# Mutational analysis of a minibinder against a DUF4259 domain protein

The target was a DUF4259 domain-containing protein from a Gammaproteobacteria bacterium.

Target sequence: MSGVGSWDPEASAIDDELLGQLMAVREQLEDSDLGLEPEVVTRLAGCMRSGAEAWQDAAAAHDDEELVTLIQVLTVAEAKLQGCEAGAQSPVIALAAELRRRHAYPDDLTAWIKAHTTNRFLPHGSLLDKL

Starting binder sequence: SSFLDWLFENYSKEYVAVFSVKYGDLFREEPELRRILLRHGLDPEIFAGYDYDEEDIEEELRELGLSEEELEEARRVYEEFKARMEEIKRRYFQ

Predicted complex (target, then binder):
């Protein structure tokens, strides 16, 4: 059982349908629930702490603008939605790292993120977790 | 450099890593500097993708459990660290 079933099921919750639903609410960031159905919020809460590898792999096929949109939506979702607090496991960290690897991280994005969250790890993550 | 070795003898690996993160590219690209970090158990590749500002540095130092008195000393050491790293950059890129 270890190595087959327990490491996969929660990672599969980060699929194209979920990512599309997150991107679709980019114009609703001011709303208290971002316009997301409760079922979607529950799914999101279940994967907000899945870690960098799960989110980086799931988002790898997206272009730079889509990654920026996901970063913004996830930043606000973590701040506003019950159960979505993610700390150092926040998906924003992995997505930001991908944009930096692509040399495509927008100059104003860090300031925007810091203005929309109290999570001290955004967007860079904790260096101490890698030691 | 003798300053980096002194840091590792006087402060924890984690402490030196927090100081080093803003100079991650320099540590990753320069063989002598890379070797110093590796000798002390820090792989400079861990710095890739980190975009720390001064507040981020301070918060990571607090996570290490430093008292306010220790943070004041850390700020002074960090200013000297930055000055030394800027001097090293100038020497390696002449």
């Amino acid at each position: 059982m270890s190595g087959v079933g327990s490491w996969d099921p929660e990672a599969s919750a980060i699929d194209d349908e979920l990512l599309g639903q997150l991107m679709a609410v980019r114009e609703q960031l001011e709303d208290s629930d971002l316009g997301l159905e409760p079922e979607v919020v529950t799914r999101l809460a279940g994967c907000m702490r899945s870690g960098a590898e799960a989110w980086q792999d799931a988002a790898a096929a997206h272009d730079d603008e889509e990654l920026v949109t996901l970063i913004q939506v996830l930043t606000v979702a973590e701040a506003k939605l019950q159960g979505c607090e993610a700390g150092a496991q926040s998906p924003v960290i992995a997505l930001a790292a991908e944009l930096r690897r692509r040399h495509a991280y927008p100059d104003d994005l860090t300031a925007w993120i810091k203005a929309h969250t109290t999570n001290r790890f955004l967007p860079h993550g904790s260096l101490l977790d890698k030691l | 450099s003798s300053f980096l070795d002194w840091l590792f003898e006087n402060y924890s690996k984690e402490y030196v890593a927090v100081f080093s993160v803003k100079y991650g590219d320099l540590f990753r690209e320069e063989p002598e500097l890379r070797r110093i970090l590796l000798r002390h158990g820090l792989d400079p590749e861990i710095f890739a993708g980190y975009d720390y500002d001064e507040e981020d540095i301070e918060e990571e130092l607090r996570e290490l459990g430093l008292s306010e008195e220790e943070l004041e000393e850390a700020r002074r050491v960090y200013e000297e660290f930055k000055a030394r790293m800027e001097e090293i950059k100038r020497r390696y890129f002449q």

All structures and binding effects described here were computed, and none is an experimental measurement.

## 1. Positions 17 and 49

For the mutant changing binder alanine 17 to isoleucine and glycine 49 to glutamine, predicted binding was worse than for the starting design. Ala17, in helix 2, had rested against target Leu131, while Gly49, in helix 4, grazed target Arg100. The mutant could not be placed reliably, so its contacts offered no explanation.

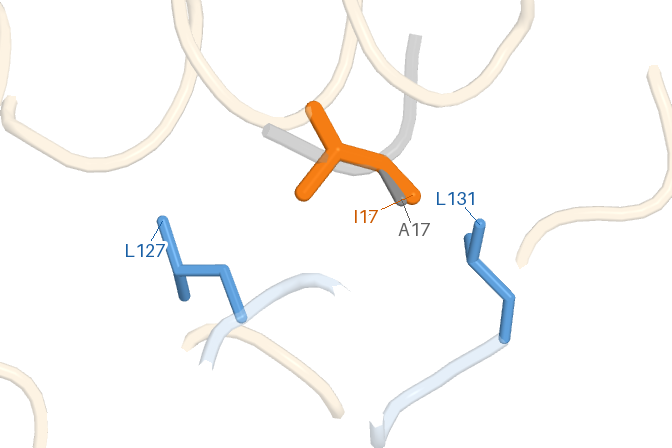
Alanine 17 to isoleucine beside target Leu127 and Leu131, with the old side chain gray, the new one orange and target residues blue. Dashes in these pictures mark polar contacts in a single prediction; the text counts only contacts that most of the models share.

## 2. Positions 48 and 49

According to the prediction, changing alanine 48 to leucine and glycine 49 to glutamine gave far better binding than the starting design. These helix 4 positions had contributed almost no contact. In a shifted pose, Leu48 lay against target Ala97, Arg100 and Arg101, while Gln49 met target Ile93 and hydrogen-bonded to Lys130. The larger side chains probably engaged unused helical surface, although their contributions could not be separated. This mutant became the incumbent.

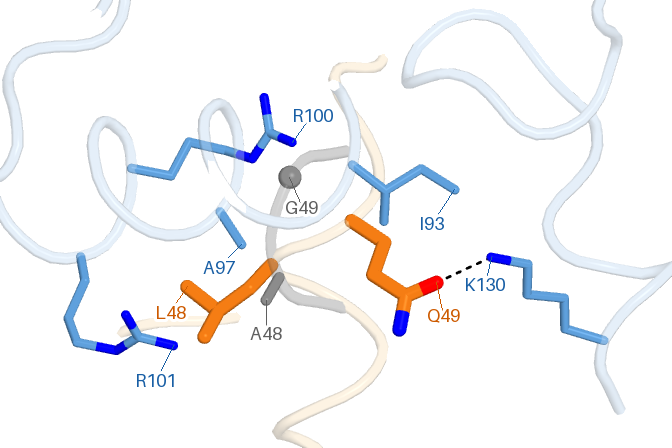
Alanine 48 to leucine and glycine 49 to glutamine with target Ile93, Ala97, Arg100, Arg101 and Lys130, the old binder superposed on the new pose.

## 3. Positions 29 and 48

Against the incumbent, the mutant with glutamate 29 to arginine and leucine 48 to methionine lost heavily on predicted affinity. Glu29, in helix 2, had brushed target His103. Neither new residue held a lasting contact, and the binder moved. Flexible methionine may have fitted less well than branched leucine, or the added positive charge may have been unwelcome near the target's arginines.

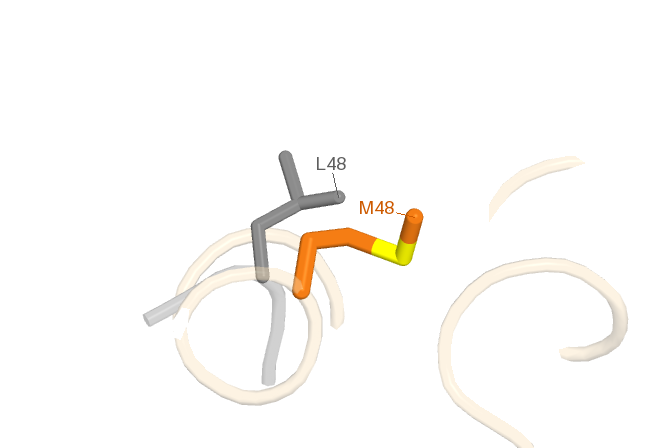
Leucine 48 to methionine, the old binder superposed on the new pose, with no target residue near enough to draw.

## 4. Positions 42 and 48

Versus the incumbent, combining leucine 42 to isoleucine with leucine 48 to glutamate was predicted to bind worse. Ile42, in a loop, made firmer contact with target Leu131, but Glu48 kept none of leucine's contacts with the target helix. That loss plausibly outweighed the gain.

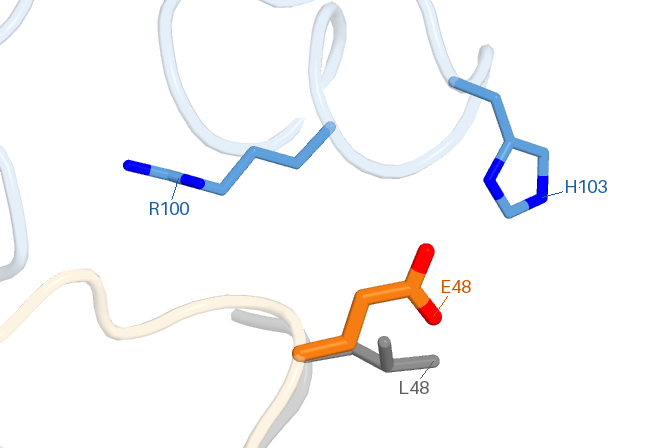
Leucine 48 to glutamate with target Arg100 and His103, the old binder superposed on the new pose.

## 5. Positions 28 and 93

The mutant with arginine 28 to tyrosine and phenylalanine 93 to tyrosine engaged the modelled target more strongly than the incumbent did. Neither original residue had made a persistent contact. Tyr28, in helix 2, now lay against target Arg101, and Tyr93, in helix 6, against target His103. Aromatic rings suit the flat groups of arginine and histidine, and removing Arg28 may also have eased charge repulsion. Both mutations were carried forward, without either earning separate credit.

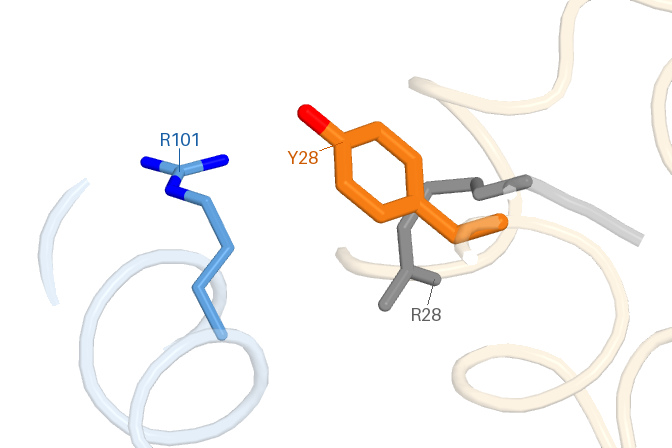
Arginine 28 to tyrosine beside target Arg101.

## 6. Position 60

In the calculation, glutamate 60 to leucine appeared to compromise binding severely. Glu60, in helix 5, had hydrogen-bonded to target Ser126 and touched both it and Leu128. Leucine retained only the Leu128 contact. Its side chain cannot accept a hydrogen bond, which suggested that this polar link helped secure the target loop.

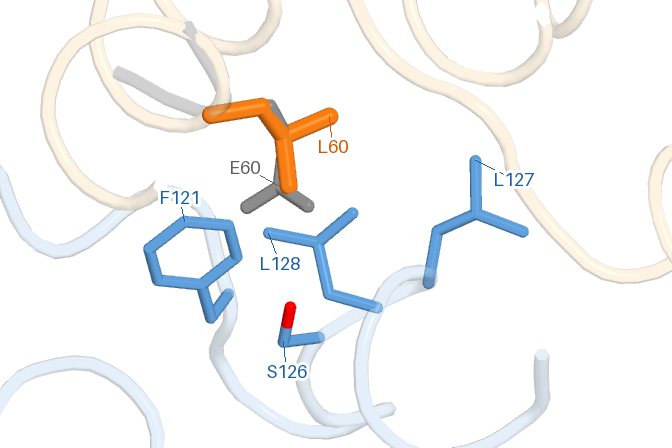
Glutamate 60 to leucine with target Ser126, Leu127 and Leu128, the old binder superposed on the new pose.

## 7. Position 25

For the aspartate 25 to glutamate mutant, predicted binding was better than the incumbent's. From helix 2, Asp25 had only skimmed target Arg100 and His103. Glu25 settled against both and formed a salt bridge with Arg100, which gave up its bridge to binder Asp51. One extra methylene apparently supplied the reach for closer contact at the same charge. This mutant became the incumbent.

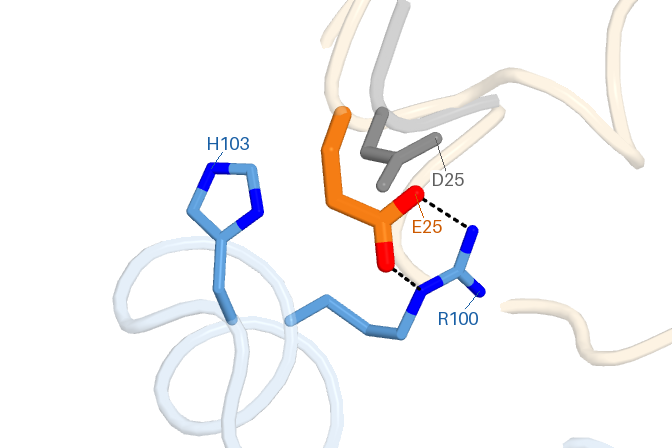
Aspartate 25 to glutamate beside target Arg100 and His103.

## 8. Position 48

According to the prediction, leucine 48 to glutamate alone bound far worse than the incumbent. Leucine's contacts with target Ala97, Arg100 and Arg101 dwindled to a glancing touch on Arg100. The binder also moved, and its Glu25 lost hold of the target. Despite their positive charges, these arginines seemed to favor a nonpolar partner here, probably against their aliphatic stems.

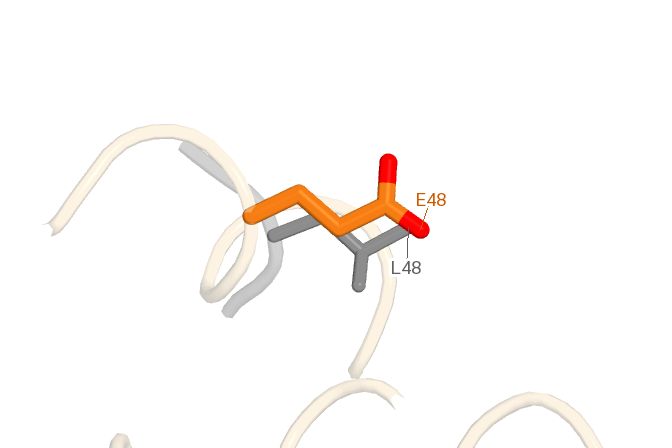
Leucine 48 to glutamate, the old binder superposed on the new pose, with no target residue within drawing range.

## 9. Positions 49 and 50

Against the incumbent, glutamine 49 to tyrosine with tyrosine 50 to phenylalanine lost greatly on computed affinity. Tyr49 touched target Ile93 and Ala97 but lacked glutamine's hydrogen bond to Lys130. Phe50, in the loop after helix 4, kept most contacts but lost target Pro123 and the hydrogen bond to the Ser126 backbone. Either missing bond could have mattered.

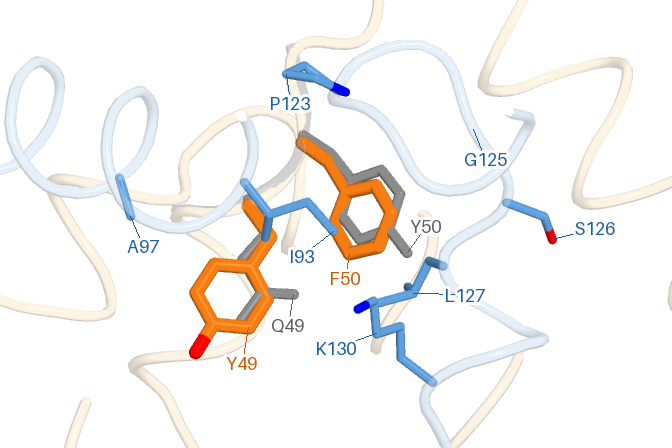
Glutamine 49 to tyrosine and tyrosine 50 to phenylalanine with target Ile93, Ala97, Pro123, Ser126 and Lys130.

## 10. Positions 25 and 51

Versus the incumbent, glutamate 25 to aspartate with aspartate 51 to glutamine was expected to bind far worse. Asp25 still formed a salt bridge with target Arg100 but no longer nestled against it. In the binder loop, Gln51 kept the backbone pairing with target Pro123 and gained contact with Arg100, but its backbone replaced the aspartate side chain in bonding to Thr110. A looser fit at either position may have been responsible.

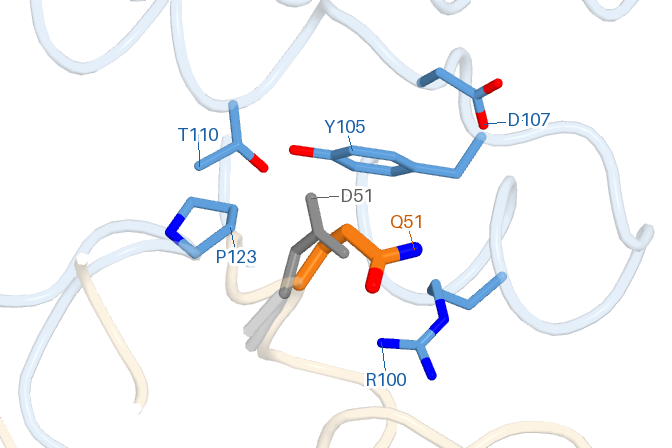
Aspartate 51 to glutamine with target Arg100, Tyr105, Thr110 and Pro123.

## 11. Positions 25 and 93

The mutant with glutamate 25 to aspartate and tyrosine 93 to phenylalanine engaged the modelled target far less strongly than the incumbent did. Both new residues still touched target His103, but Asp25 lost Arg100, including the salt bridge. This agreed with the earlier preference for glutamate, although the missing tyrosine hydroxyl could also have contributed.

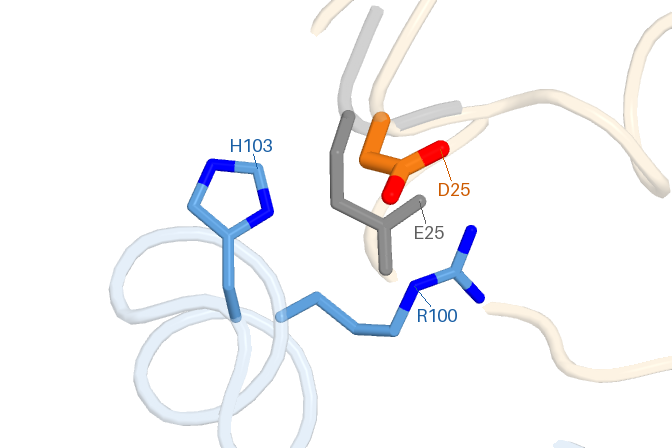
Glutamate 25 to aspartate beside target Arg100 and His103.

## 12. Positions 51 and 60

In the calculation, aspartate 51 to tyrosine with glutamate 60 to tyrosine appeared to compromise binding greatly. The two acids had hydrogen-bonded to target Thr110 and Ser126, respectively. Bulky rings may have disrupted these polar sites, but no dependable binding geometry emerged to support that inference.

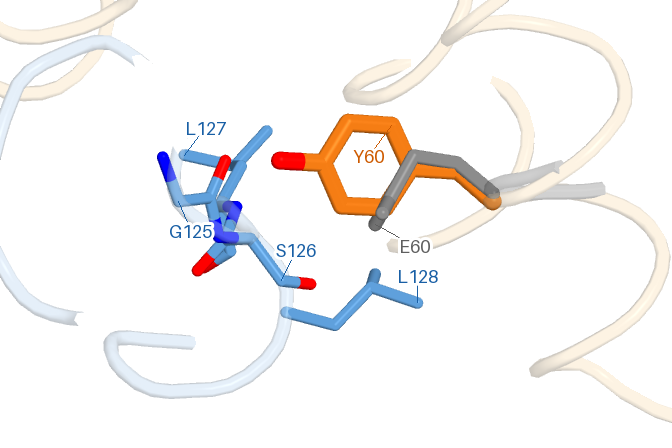
Glutamate 60 to tyrosine with target Gly125, Ser126, Leu127 and Leu128, the mutant superposed on the earlier design's pose.

## 13. Position 24

For the glycine 24 to glutamate mutant, predicted binding was far worse than the incumbent's. Gly24, in helix 2, had scarcely reached target Arg100. Glu24 formed a salt bridge with it, as did binder Asp51, while neighboring Glu25 lost its Arg100 contacts. The new acid seemingly competed for an arginine that was already well paired.

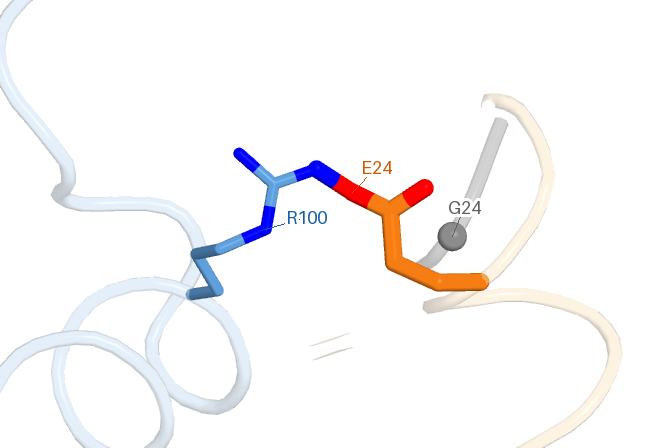
Glycine 24 to glutamate beside target Arg100.

## 14. Position 14

According to the prediction, glutamate 14 to arginine bound about as well as the incumbent, which was retained. Both side chains, projecting from helix 2, lay against target Leu128 and Leu131, and arginine added a hydrogen bond to the Leu128 backbone. Tolerance of the charge reversal suggested that the contact relied mainly on the side chain's hydrocarbon portion.

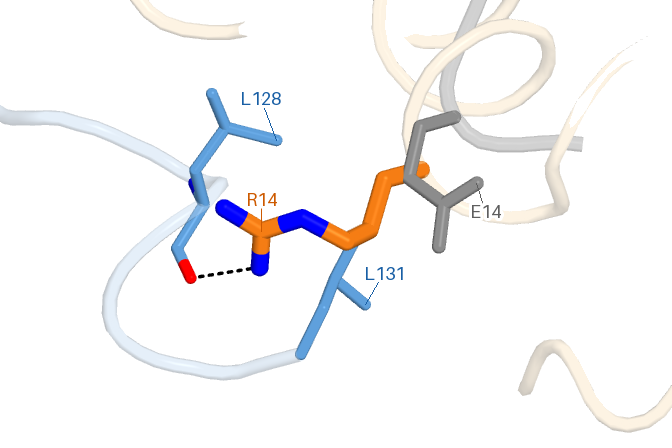
Glutamate 14 to arginine beside target Leu128 and Leu131.

## 15. Positions 14 and 60

Against the incumbent, glutamate 14 to aspartate with glutamate 60 to tryptophan lost heavily on predicted affinity. Asp14 preserved both leucine contacts. Trp60 lay against target Gly125 and Ser126, without the Ser126 hydrogen bond or Leu128 contact, and binder Tyr50 lost its own bond to Ser126. Position 60 was therefore the likelier cause.

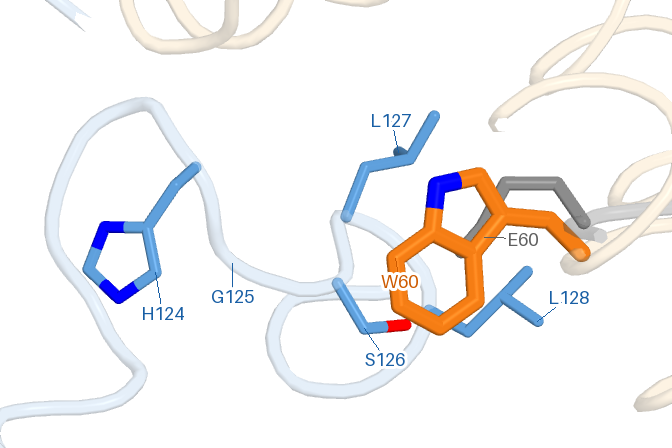
Glutamate 60 to tryptophan with target Gly125, Ser126, Leu127 and Leu128.

## 16. Positions 45 and 60

Versus the incumbent, glutamate 45 to lysine with glutamate 60 to alanine was predicted to bind far worse. In helix 4, Glu45 had formed a salt bridge with target Arg101, whereas the like-charged Lys45 found no stable partner. Ala60 only grazed target Leu128. Binder Glu63 took up a hydrogen bond to Ser126, apparently without offsetting the losses.

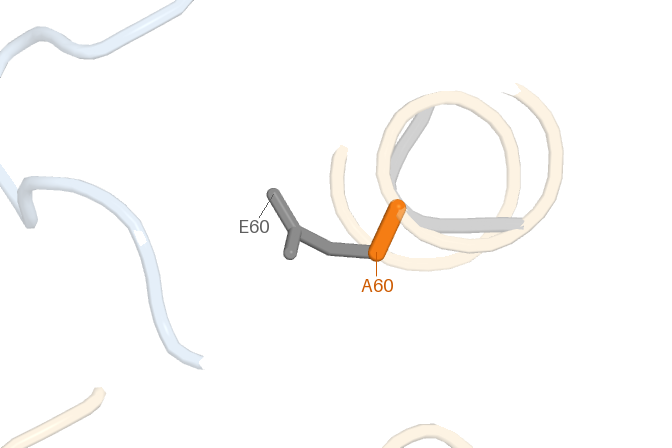
Glutamate 60 to alanine, the old binder superposed on the new pose, with no target residue close enough to draw.

## What the predictions favored

The best design was mutant 7, which carried Glu25, Tyr28, Leu48, Gln49 and Tyr93 as its changes from the start. Its interface was modelled with confidence, and its predicted binding far exceeded the starting design's.

Final binder sequence: SSFLDWLFENYSKEYVAVFSVKYGELFYEEPELRRILLRHGLDPEIFLQYDYDEEDIEEELRELGLSEEELEEARRVYEEFKARMEEIKRRYYQ

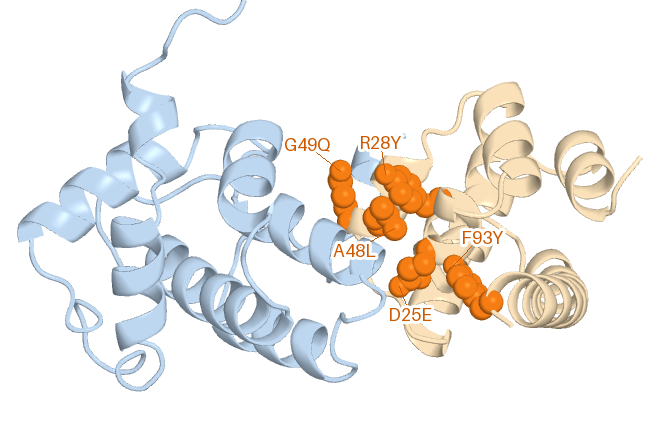
The final complex, with the target pale blue, the binder pale orange and side chains differing from the start as orange spheres.

The predictions favored a binder spanning two target surfaces. Around target Arg100, Arg101 and His103, the clearest preferences were for nonpolar leucine at binder position 48 and the reach of glutamate at 25. Tyrosines at 28 and 93 and glutamine at 49, each introduced within a pair of mutations, extended this surface, while Glu45 paired with Arg101.

Along the target stretch from Pro123 to Leu131, the models favored hydrogen bonding to Ser126 by binder Glu60 and Tyr50, with Asp51 bonded to Pro123 and nearby Thr110. Binder Val21, Phe47, Tyr52 and Leu64 covered target Leu127 and Leu128, but were never varied. Position 14 accepted either charge.

The changes to avoid were an acid at 48, a second acid at 24, a shorter one at 25, and nonpolar or aromatic replacements at 60. On these predictions, an added contact was not enough when it displaced an established one.